User: The target is a nucleotidyltransferase domain protein from Actinomycetota.

Target sequence: MYPAAAHPACVRYDTHMTSREAIRRLNRDRKKLRALHVLHIAVFGSTARDEATPHSDVDLLVEFEPGAPVGLFAYVRLLDHLADVMNSRIDLATPGALRPEMRDEIMAEAIRAF

Starting minibinder: SPLYYVRRFVEEKYEKEDPEKGKKLMKALDRMESIFEKLEDPNLSKEERREYFAELRAILKKNPELDKAFKMFQ

The two are predicted to dock like this:
Amino acid sequence: MYPAAAHPACVRYDTHMTSREAIRRLNRDRKKLRALHVLHIAVFGSTARDEATPHSDVDLLVEFEPGAPVGLFAYVRLLDHLADVMNSRIDLATPGALRPEMRDEIMAEAIRAF
Amino acid sequence: SPLYYVRRFVEEKYEKEDPEKGKKLMKALDRMESIFEKLEDPNLSKEERREYFAELRAILKKNPELDKAFKMFQ
Repeated sequence: MYPAAAHPACVRYDTHMTSREAIRRLNRDRKKLRALHVLHIAVFGSTARDEATPHSDVDLLVEFEPGAPVGLFAYVRLLDHLADVMNSRIDLATPGALRPEMRDEIMAEAIRAF
Repeated sequence: SPLYYVRRFVEEKYEKEDPEKGKKLMKALDRMESIFEKLEDPNLSKEERREYFAELRAILKKNPELDKAFKMFQ
């Protein structure tokens, strides 16, 4: 009997994303994300609640390093990169861009990768 | 939308003092928002996604004011 971790078939299940798998991918990519000025990143929404479906986006909350020159160029670049890492559509948010009425709820449910 | 506060900034800054630049920037924002909506399509191919991201970068290169405005709300 072969352990599932030694066989890539487990990684090929892209029909939906679990919170555990999302966190694992983010931590494996930590060095690259740090180079893109990411200080902290977390999963929220249906993926964080393990309620994701095959059609769900992966909701990510990104906090950039203070003073980093992050404009729309950097945001778009990060969005493109994360879509590749997750092999999924990404909904990328930052704390400053969250609507005030949603901020507390999102922060409370978020599962931080780093 | 990641562009909500950028749109408000452009409206407030340019409406009275440079309405022609304001209109140009608003058209760019409209196109960028349309692209973000298209990127939400679950049937989008990887080639289409890359083309949309290339268009986003081109718009930002032509309209550096949008990049600067976004930084203000981070």

Reply: All structures and outcomes here are computed, so any statement about binding is a prediction from a modeled interface, not a measurement.

User: The first trial mutates the binder with Leu39→Ile + Arg50→Trp + Leu56→Met. On the target, Leu39 grazes Arg89, Arg50 forms salt bridges with Asp80 and Asp84, and Leu56 rests against Val76. What happens?

Reply: The variant ranks far lower, with no reliable placement on the target. Bulky, neutral tryptophan probably suits the aspartates poorly, though the other mutations may contribute. The starting design stays as the baseline, the best so far.

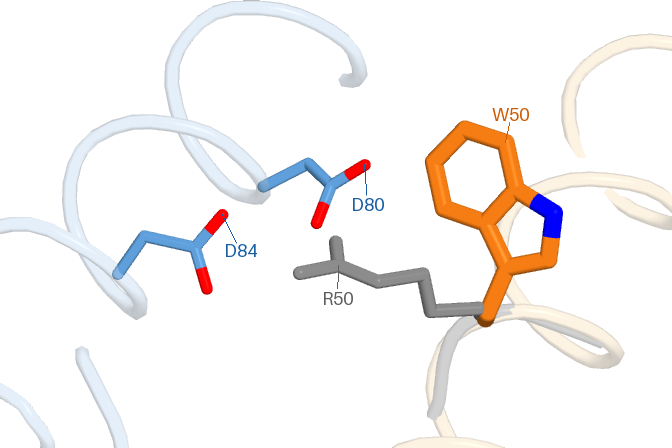
Arg50→Trp is overlaid on the baseline pose near target Asp80 and Asp84, with the old side chain gray, the new one orange and target residues blue. In every panel, a dashed line is a polar contact in that particular model; a bond that most other predictions lack is treated as absent in the text.

User: What about Leu3→Tyr + Leu60→Arg + Lys61→Glu? Leu3 touches target Leu72, Leu60 sits against Leu72 and Phe73, and Lys61 brushes Phe73.

Reply: It comes out far behind in the prediction, and its position is uncertain. One plausible cause is the charge that Arg60 brings to a hydrophobic patch.

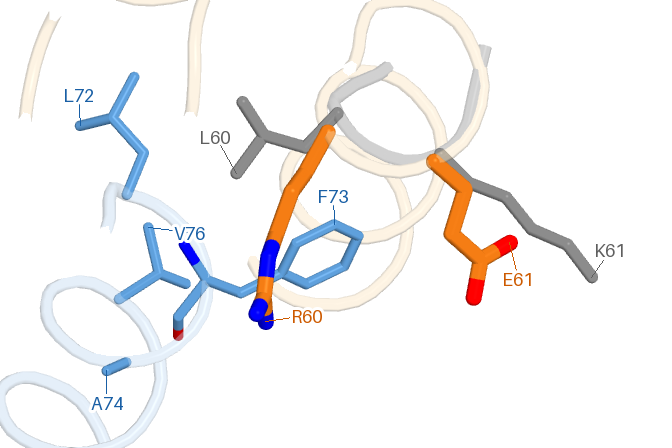
Leu60→Arg and Lys61→Glu are overlaid on the baseline pose beside target Leu72 and Phe73.

User: Next is Phe36→Leu + Leu56→Gln + Gln74→Val. Phe36 contacts target Leu79, Leu56 meets Val76, and Gln74 just reaches Val70.

Reply: This is a poorer predicted binder, without a dependable pose. Shrinking residue 36 and making residue 56 polar could both weaken hydrophobic contact with the target helix.

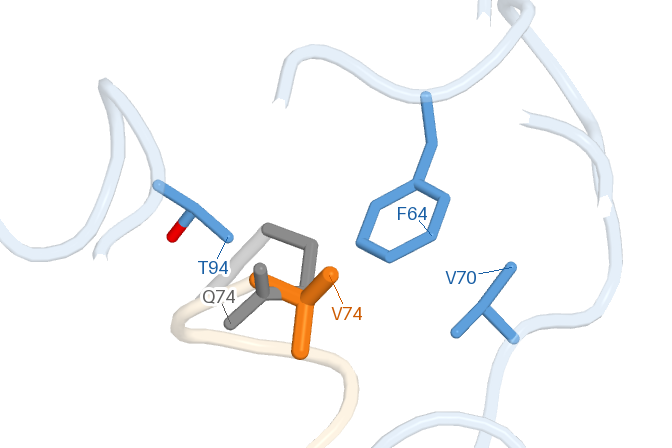
Gln74→Val appears with target Phe64, Val70 and Thr94.

User: And Leu60→Glu + Asp67→Glu + Gln74→Lys? Leu60 covers target Leu72 and Phe73, and Gln74 grazes Val70. Asp67, on the binder's fourth helix, touches Gly71 and Phe73 and hydrogen-bonds to the backbone of Leu72 and Phe73.

Reply: It is predicted to bind much worse, and no clear arrangement emerges. Glu60 would put charge against nonpolar side chains, while the longer Glu67 may overshoot the backbone.

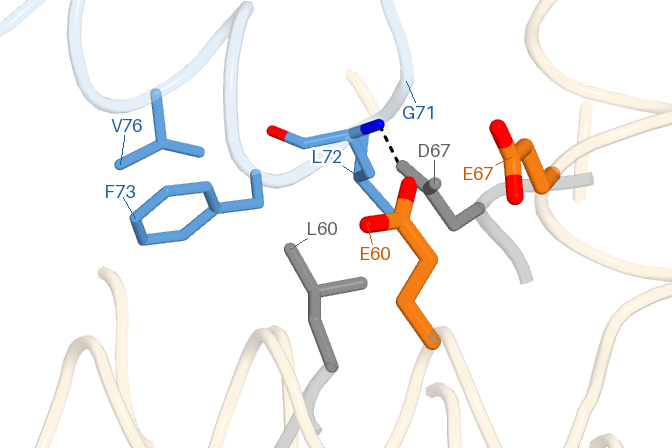
Leu60→Glu and Asp67→Glu are shown near target Gly71, Leu72 and Phe73.

User: How does Pro42→Asp + Leu60→Arg + Phe70→Arg fare? Pro42 skims target His55 and Arg89, Leu60 meets Leu72 and Phe73, and Phe70 lies against Gly71, Leu72 and Tyr75.

Reply: It ranks far lower, again with uncertain docking. Replacing hydrophobic side chains with arginines around target Leu72 is probably costly, although neither is tested alone.

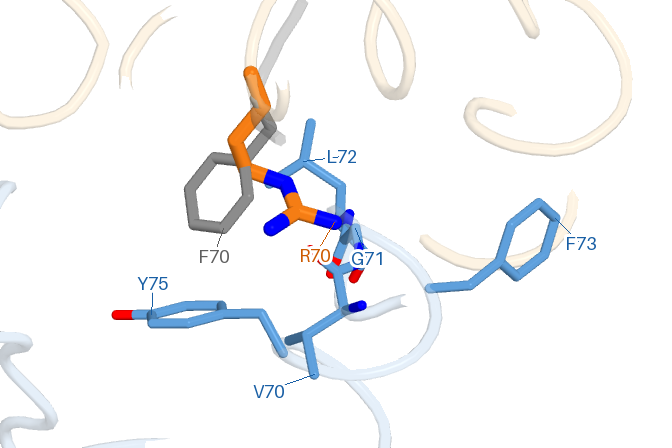
Phe70→Arg is overlaid on the baseline pose near target Gly71, Leu72 and Tyr75.

User: What does Lys71→Met do? This loop lysine leans on target Val70 and Gly71.

Reply: It ranks about level, so the baseline stands. Met71 keeps those contacts, suggesting that they don't need the charge. The pose shifts: binder Phe36 gains target Leu72 and Val76, and Arg49 gains Asp80, while Arg50 loses its salt bridges and Phe53 leaves Leu79. These changes may cancel out.

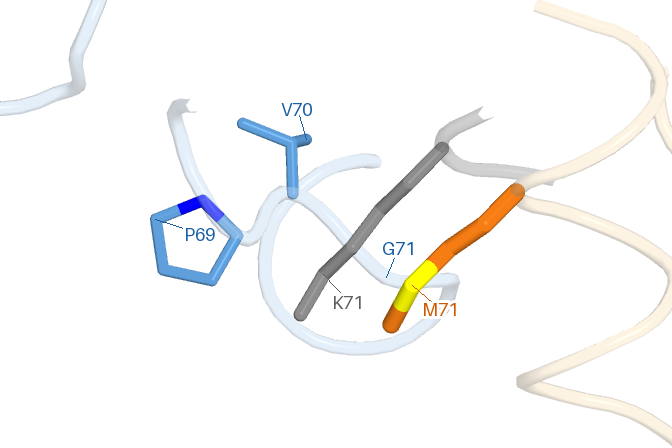
Lys71→Met appears beside target Pro69, Val70 and Gly71.

User: And Tyr5→Ser, in the first helix? Tyr5 only brushes target Ala97.

Reply: Predicted binding is essentially unchanged, and the mutation is not kept. Ser5 grazes target Gly96, and binder Arg50 loses its bridge to Asp80. Position 5 seems too peripheral to matter much.

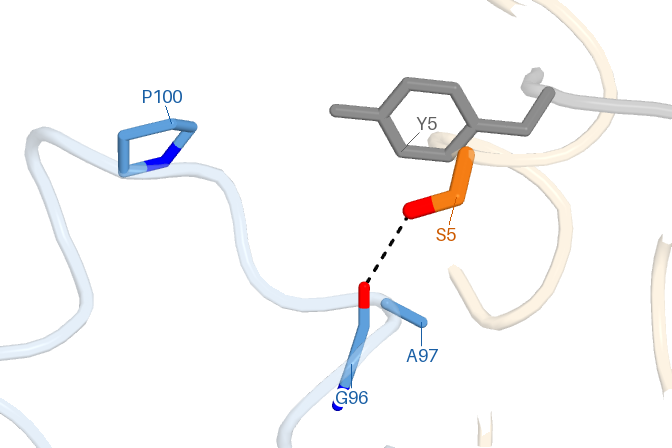
Tyr5→Ser is shown with target Gly96, Ala97 and Pro100.

User: Now Leu60→Ile + Leu66→Val + Asp67→Glu. Leu60 contacts target Leu72 and Phe73, Asp67 bonds to their backbone, and Leu66 lightly touches Leu72.

Reply: The trio comes out far behind in the prediction, with no trustworthy pose. Each change is conservative, but hydrogen bonds need precise geometry, which makes the longer Glu67 a suspect.

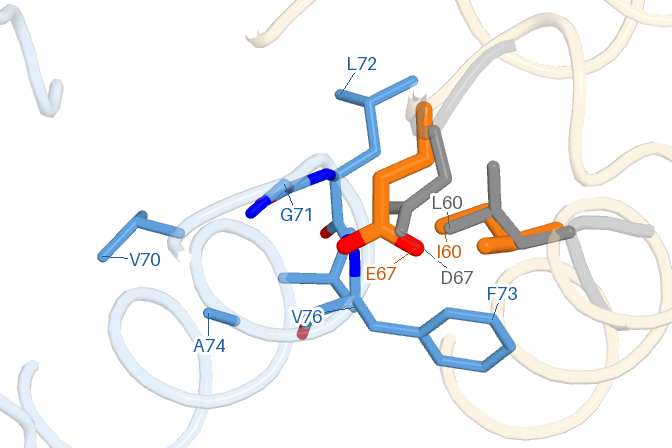
Asp67→Glu and Leu60→Ile are overlaid on the baseline pose near target Leu72, Phe73 and Val76.

User: What about Lys46→Arg + Arg49→His + Phe70→Gln? Lys46 hydrogen-bonds to target Asn87, Arg49 touches Ala83, and Phe70 meets Gly71, Leu72 and Tyr75.

Reply: It ranks lower and docks differently. Arg46 now contacts target Phe44 and Met102 and forms salt bridges with Asp59 and Asp91. His49 grazes Tyr75 and Leu92, while Gln70 touches Phe73 and hydrogen-bonds to Arg77. These contacts apparently fail to replace the original fit.

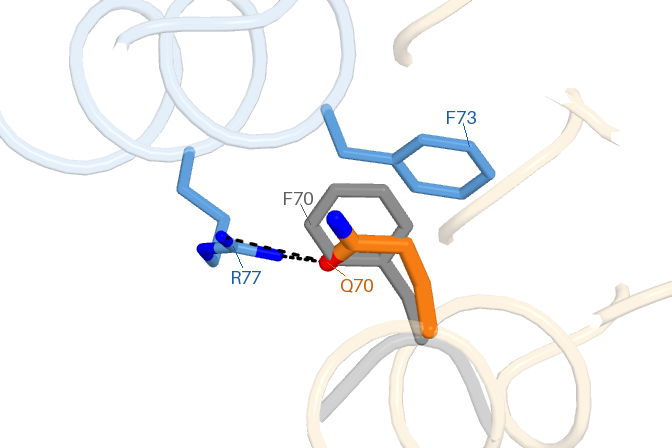
Phe70→Gln appears with target Phe73 and Arg77, the old binder overlaid on the new pose.

User: Next is Asp41→Glu + Leu66→Asp + Phe73→Asn. Asp41 skims target Arg89, Leu66 skims Leu72, and the binder's Phe73 has no persistent target contact.

Reply: This is a much poorer predicted binder, and its placement is unresolved. Such faint contacts don't explain that. Losing hydrophobic side chains might disturb the binder's own fold.

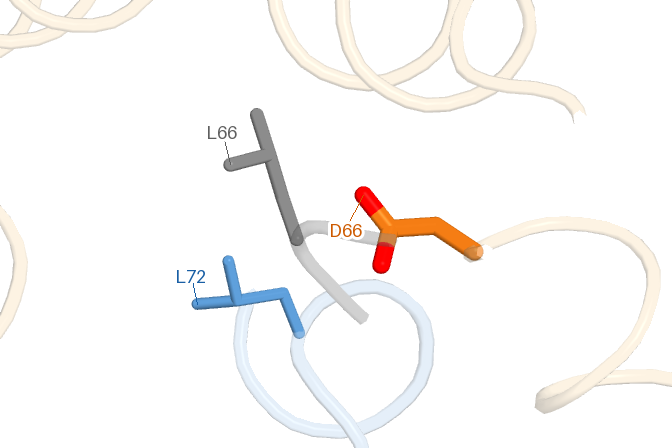
Leu66→Asp is overlaid on the baseline pose near target Leu72.

User: How about Pro2→Ala + Glu40→Asp + Leu60→Ile? Pro2 rests on target Tyr75, Glu40 brushes Arg89, and Leu60 meets Leu72 and Phe73.

Reply: It ranks higher and becomes the baseline. Ala2 keeps Tyr75, Asp40 makes a backbone-mediated hydrogen bond to Arg89 despite lying near the like-charged target Asp57, and Ile60 adds Val76 to its contacts. Binder Arg57 and Lys61 now rest against target Phe73, while Arg50 loses its salt bridges.

Closer hydrophobic contact may explain the gain, though no single mutation can be credited. Since Ile60 is tolerated here, its earlier companions, Val66 and Glu67, look like the likelier cause of that setback.

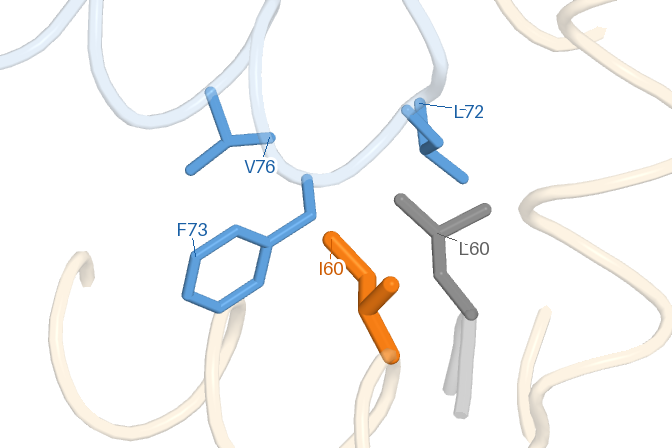
Leu60→Ile is shown with target Leu72, Phe73 and Val76.

User: On that baseline, what does Phe70→Asp do? The ring lies against target Gly71, Leu72 and Tyr75.

Reply: It is predicted to bind worse. In a different pose, Asp70 touches target Phe73 and forms a salt bridge with Arg77. With nothing else covering the vacated patch, the original arrangement probably loses an anchor.

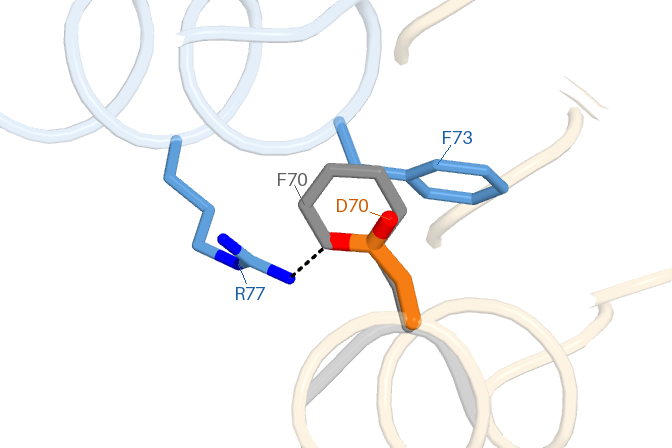
Phe70→Asp appears with target Phe73 and Arg77, the old binder overlaid on the new pose.

User: And Arg57→Ser, in the third helix? Arg57 leans on target Phe73 and forms a salt bridge with Asp80.

Reply: That ranks lower. Ser57 still touches Phe73, but the bridge is gone. Serine is both neutral and small, so the cost could come from lost charge, lost surface or both.

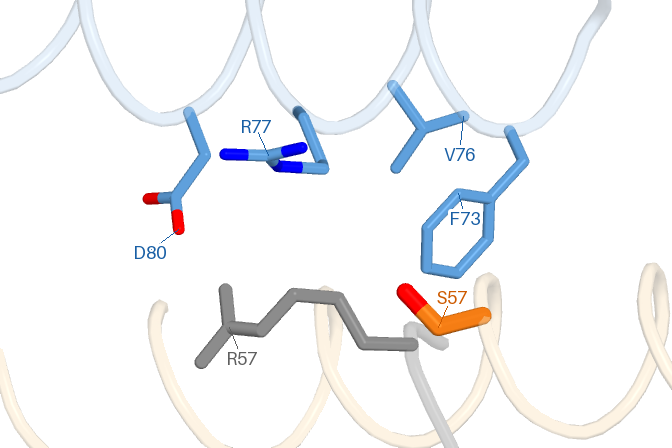
Arg57→Ser is shown near target Phe73, Val76, Arg77 and Asp80.

User: What about Phe36→Leu + Asp41→Ala + Gln74→His? Their contacts are now all light: Phe36 with target Val76 and Leu79, Asp41 with Arg89, and Gln74 with Phe64 and Val70.

Reply: It falls far behind in the prediction. Leu36 only grazes Leu79, Ala41 has no lasting contact, and His74 rests on target Thr94 with a hydrogen bond. The contacts don't account for so large a drop, though both variants carrying Leu36 rank lower.

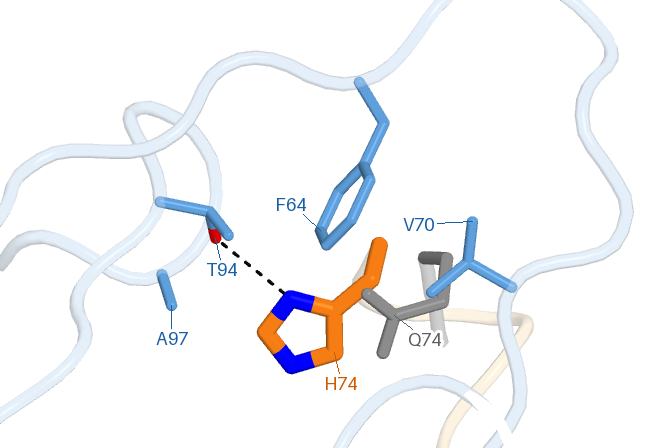
Gln74→His appears among target Phe64, Val70, Thr94 and Ala97.

User: Now Leu3→Arg + Arg49→Gln + Phe53→His. Leu3 touches target Leu72. Arg49 touches Ala83 and now forms salt bridges with Asp80 and Asp84, and Phe53 spans Val76, Leu79 and Asp80.

Reply: It is a far poorer predicted binder, with no well-defined pose. Any of the mutations could hurt, since they remove a complementary charge and make hydrophobic contacts more polar.

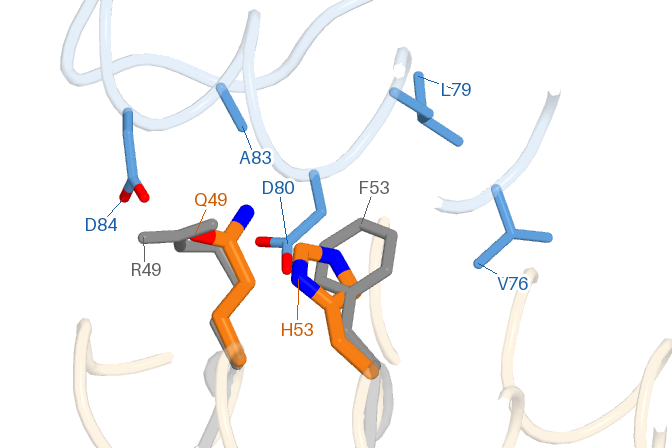
Arg49→Gln and Phe53→His are overlaid on the baseline pose near target Val76, Leu79, Asp80 and Asp84.

User: And Asp41→Tyr + Lys61→Leu + Asp67→Thr? Asp41 grazes target Arg89, Lys61 rests on Phe73, and Asp67 touches Gly71 while bonding to the backbone of Leu72 and Phe73.

Reply: It ranks much lower and cannot be placed reliably. Threonine probably can't reproduce the carboxylate's hydrogen bonds, although its effect isn't isolated.

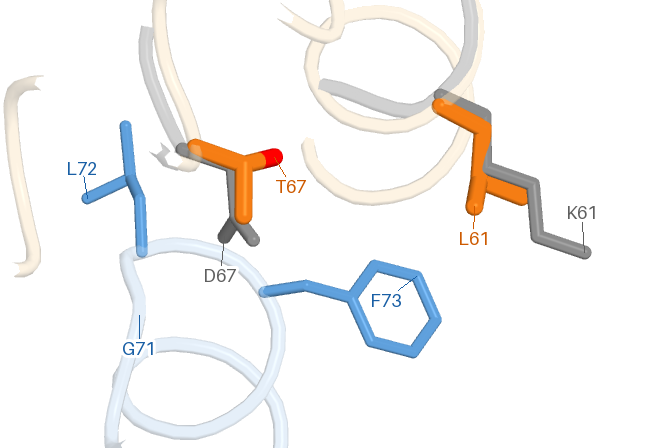
Asp67→Thr and Lys61→Leu are overlaid on the baseline pose beside target Gly71, Leu72 and Phe73.

User: What does Arg50→Lys do? In this baseline, Arg50 has no consistent target contact.

Reply: It is predicted to bind better, and is carried into the baseline. Lys50 forms salt bridges with target Asp80 and Asp84. The charge is unchanged, so lysine's reach and compact tip probably fit these aspartates better in this pose.

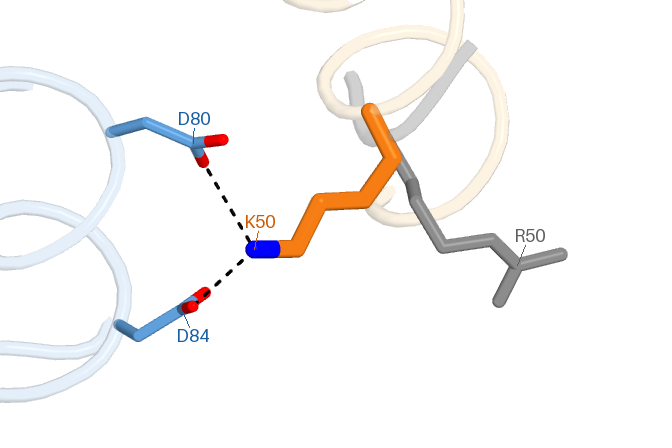
Arg50→Lys is shown with target Asp80 and Asp84.

User: How about Asp67→Met? Asp67 still touches target Gly71 and bonds to the backbone of Leu72 and Phe73.

Reply: It ranks far lower, with no convincing pose, and here a single mutation is responsible. Those target residues begin a helix, where exposed backbone NH groups favor a short, negative acceptor. Losing that cap would also fit the results for the variants with glutamate or threonine here.

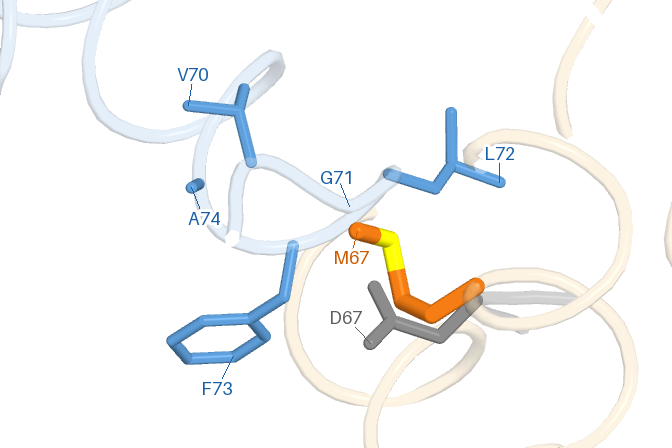
Asp67→Met is overlaid on the baseline pose near target Gly71, Leu72 and Phe73.

User: What about Arg57→Phe + Phe70→Asn + Lys71→Leu? Arg57 touches target Phe73 and bridges to Asp80, Phe70 covers Gly71, Leu72 and Tyr75, and Lys71 leans on Val70 and Gly71.

Reply: It comes out ahead in the prediction and becomes the baseline. Phe57 spreads across target Phe73, Val76, Arg77 and Asp80. Asn70 only brushes Ala68 and Val70, but Leu71 contacts Val70, Gly71, Leu72 and Tyr75 and forms a backbone-to-backbone hydrogen bond with Val70. Binder Val6 also gains Leu72, and Phe36 settles against Leu79.

Leu71 seems to take over Phe70's role, which could explain why losing that ring is tolerated here. Phe57 suggests that broad contact can replace the salt bridge serine also lacked. The credit belongs to the combination.

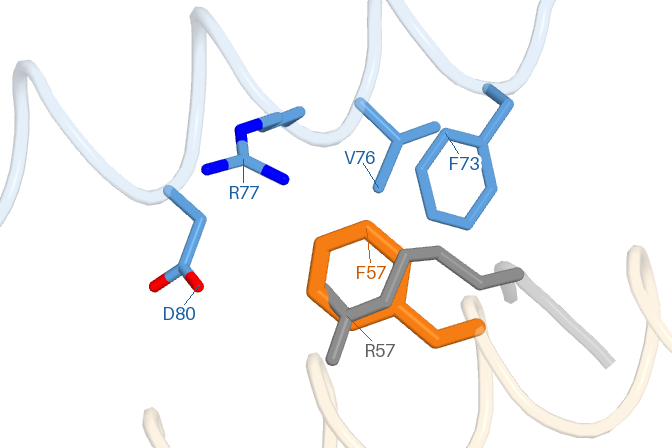
Arg57→Phe appears with target Phe73, Val76, Arg77 and Asp80.

User: Which design is best overall?

Reply: That last one, which ranks far higher than the start and has a confidently predicted interface. It carries Pro2→Ala + Glu40→Asp + Arg50→Lys + Arg57→Phe + Leu60→Ile + Phe70→Asn + Lys71→Leu.

Final sequence: SALYYVRRFVEEKYEKEDPEKGKKLMKALDRMESIFEKLDDPNLSKEERKEYFAELFAIIKKNPELDKANLMFQ

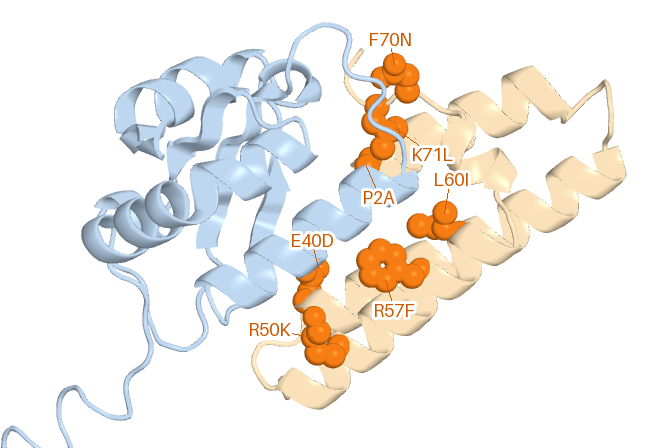
The final complex shows the target in pale blue, the binder in pale orange and side chains changed from the start as orange spheres.

User: What does this target want from a binder?

Reply: The predictions favor hydrophobic cover for target Leu72, Phe73, Tyr75, Val76 and Leu79. Binder Phe53, Leu56, Phe57 and Ile60 supply much of it, supported by Leu3, Val6, Met32 and Phe36. A nonpolar side chain at binder position 70 or 71 appears necessary beside target Gly71, Leu72 and Tyr75.

They also favor aspartate at binder position 67, bonding to the backbone at the start of the target helix. Farther along, binder Arg49 and Lys50 offer positive charge to the acidic patch of Asp80 and Asp84, with lysine preferred at 50 in the later pose.

The predictions argue against replacing Asp67, shrinking residue 57 to serine, or removing Phe70 without substitute cover. On weaker evidence, from combined mutations, they also disfavor charge at binder positions 3 and 60, polar residues at 53 and 56, and leucine at 36.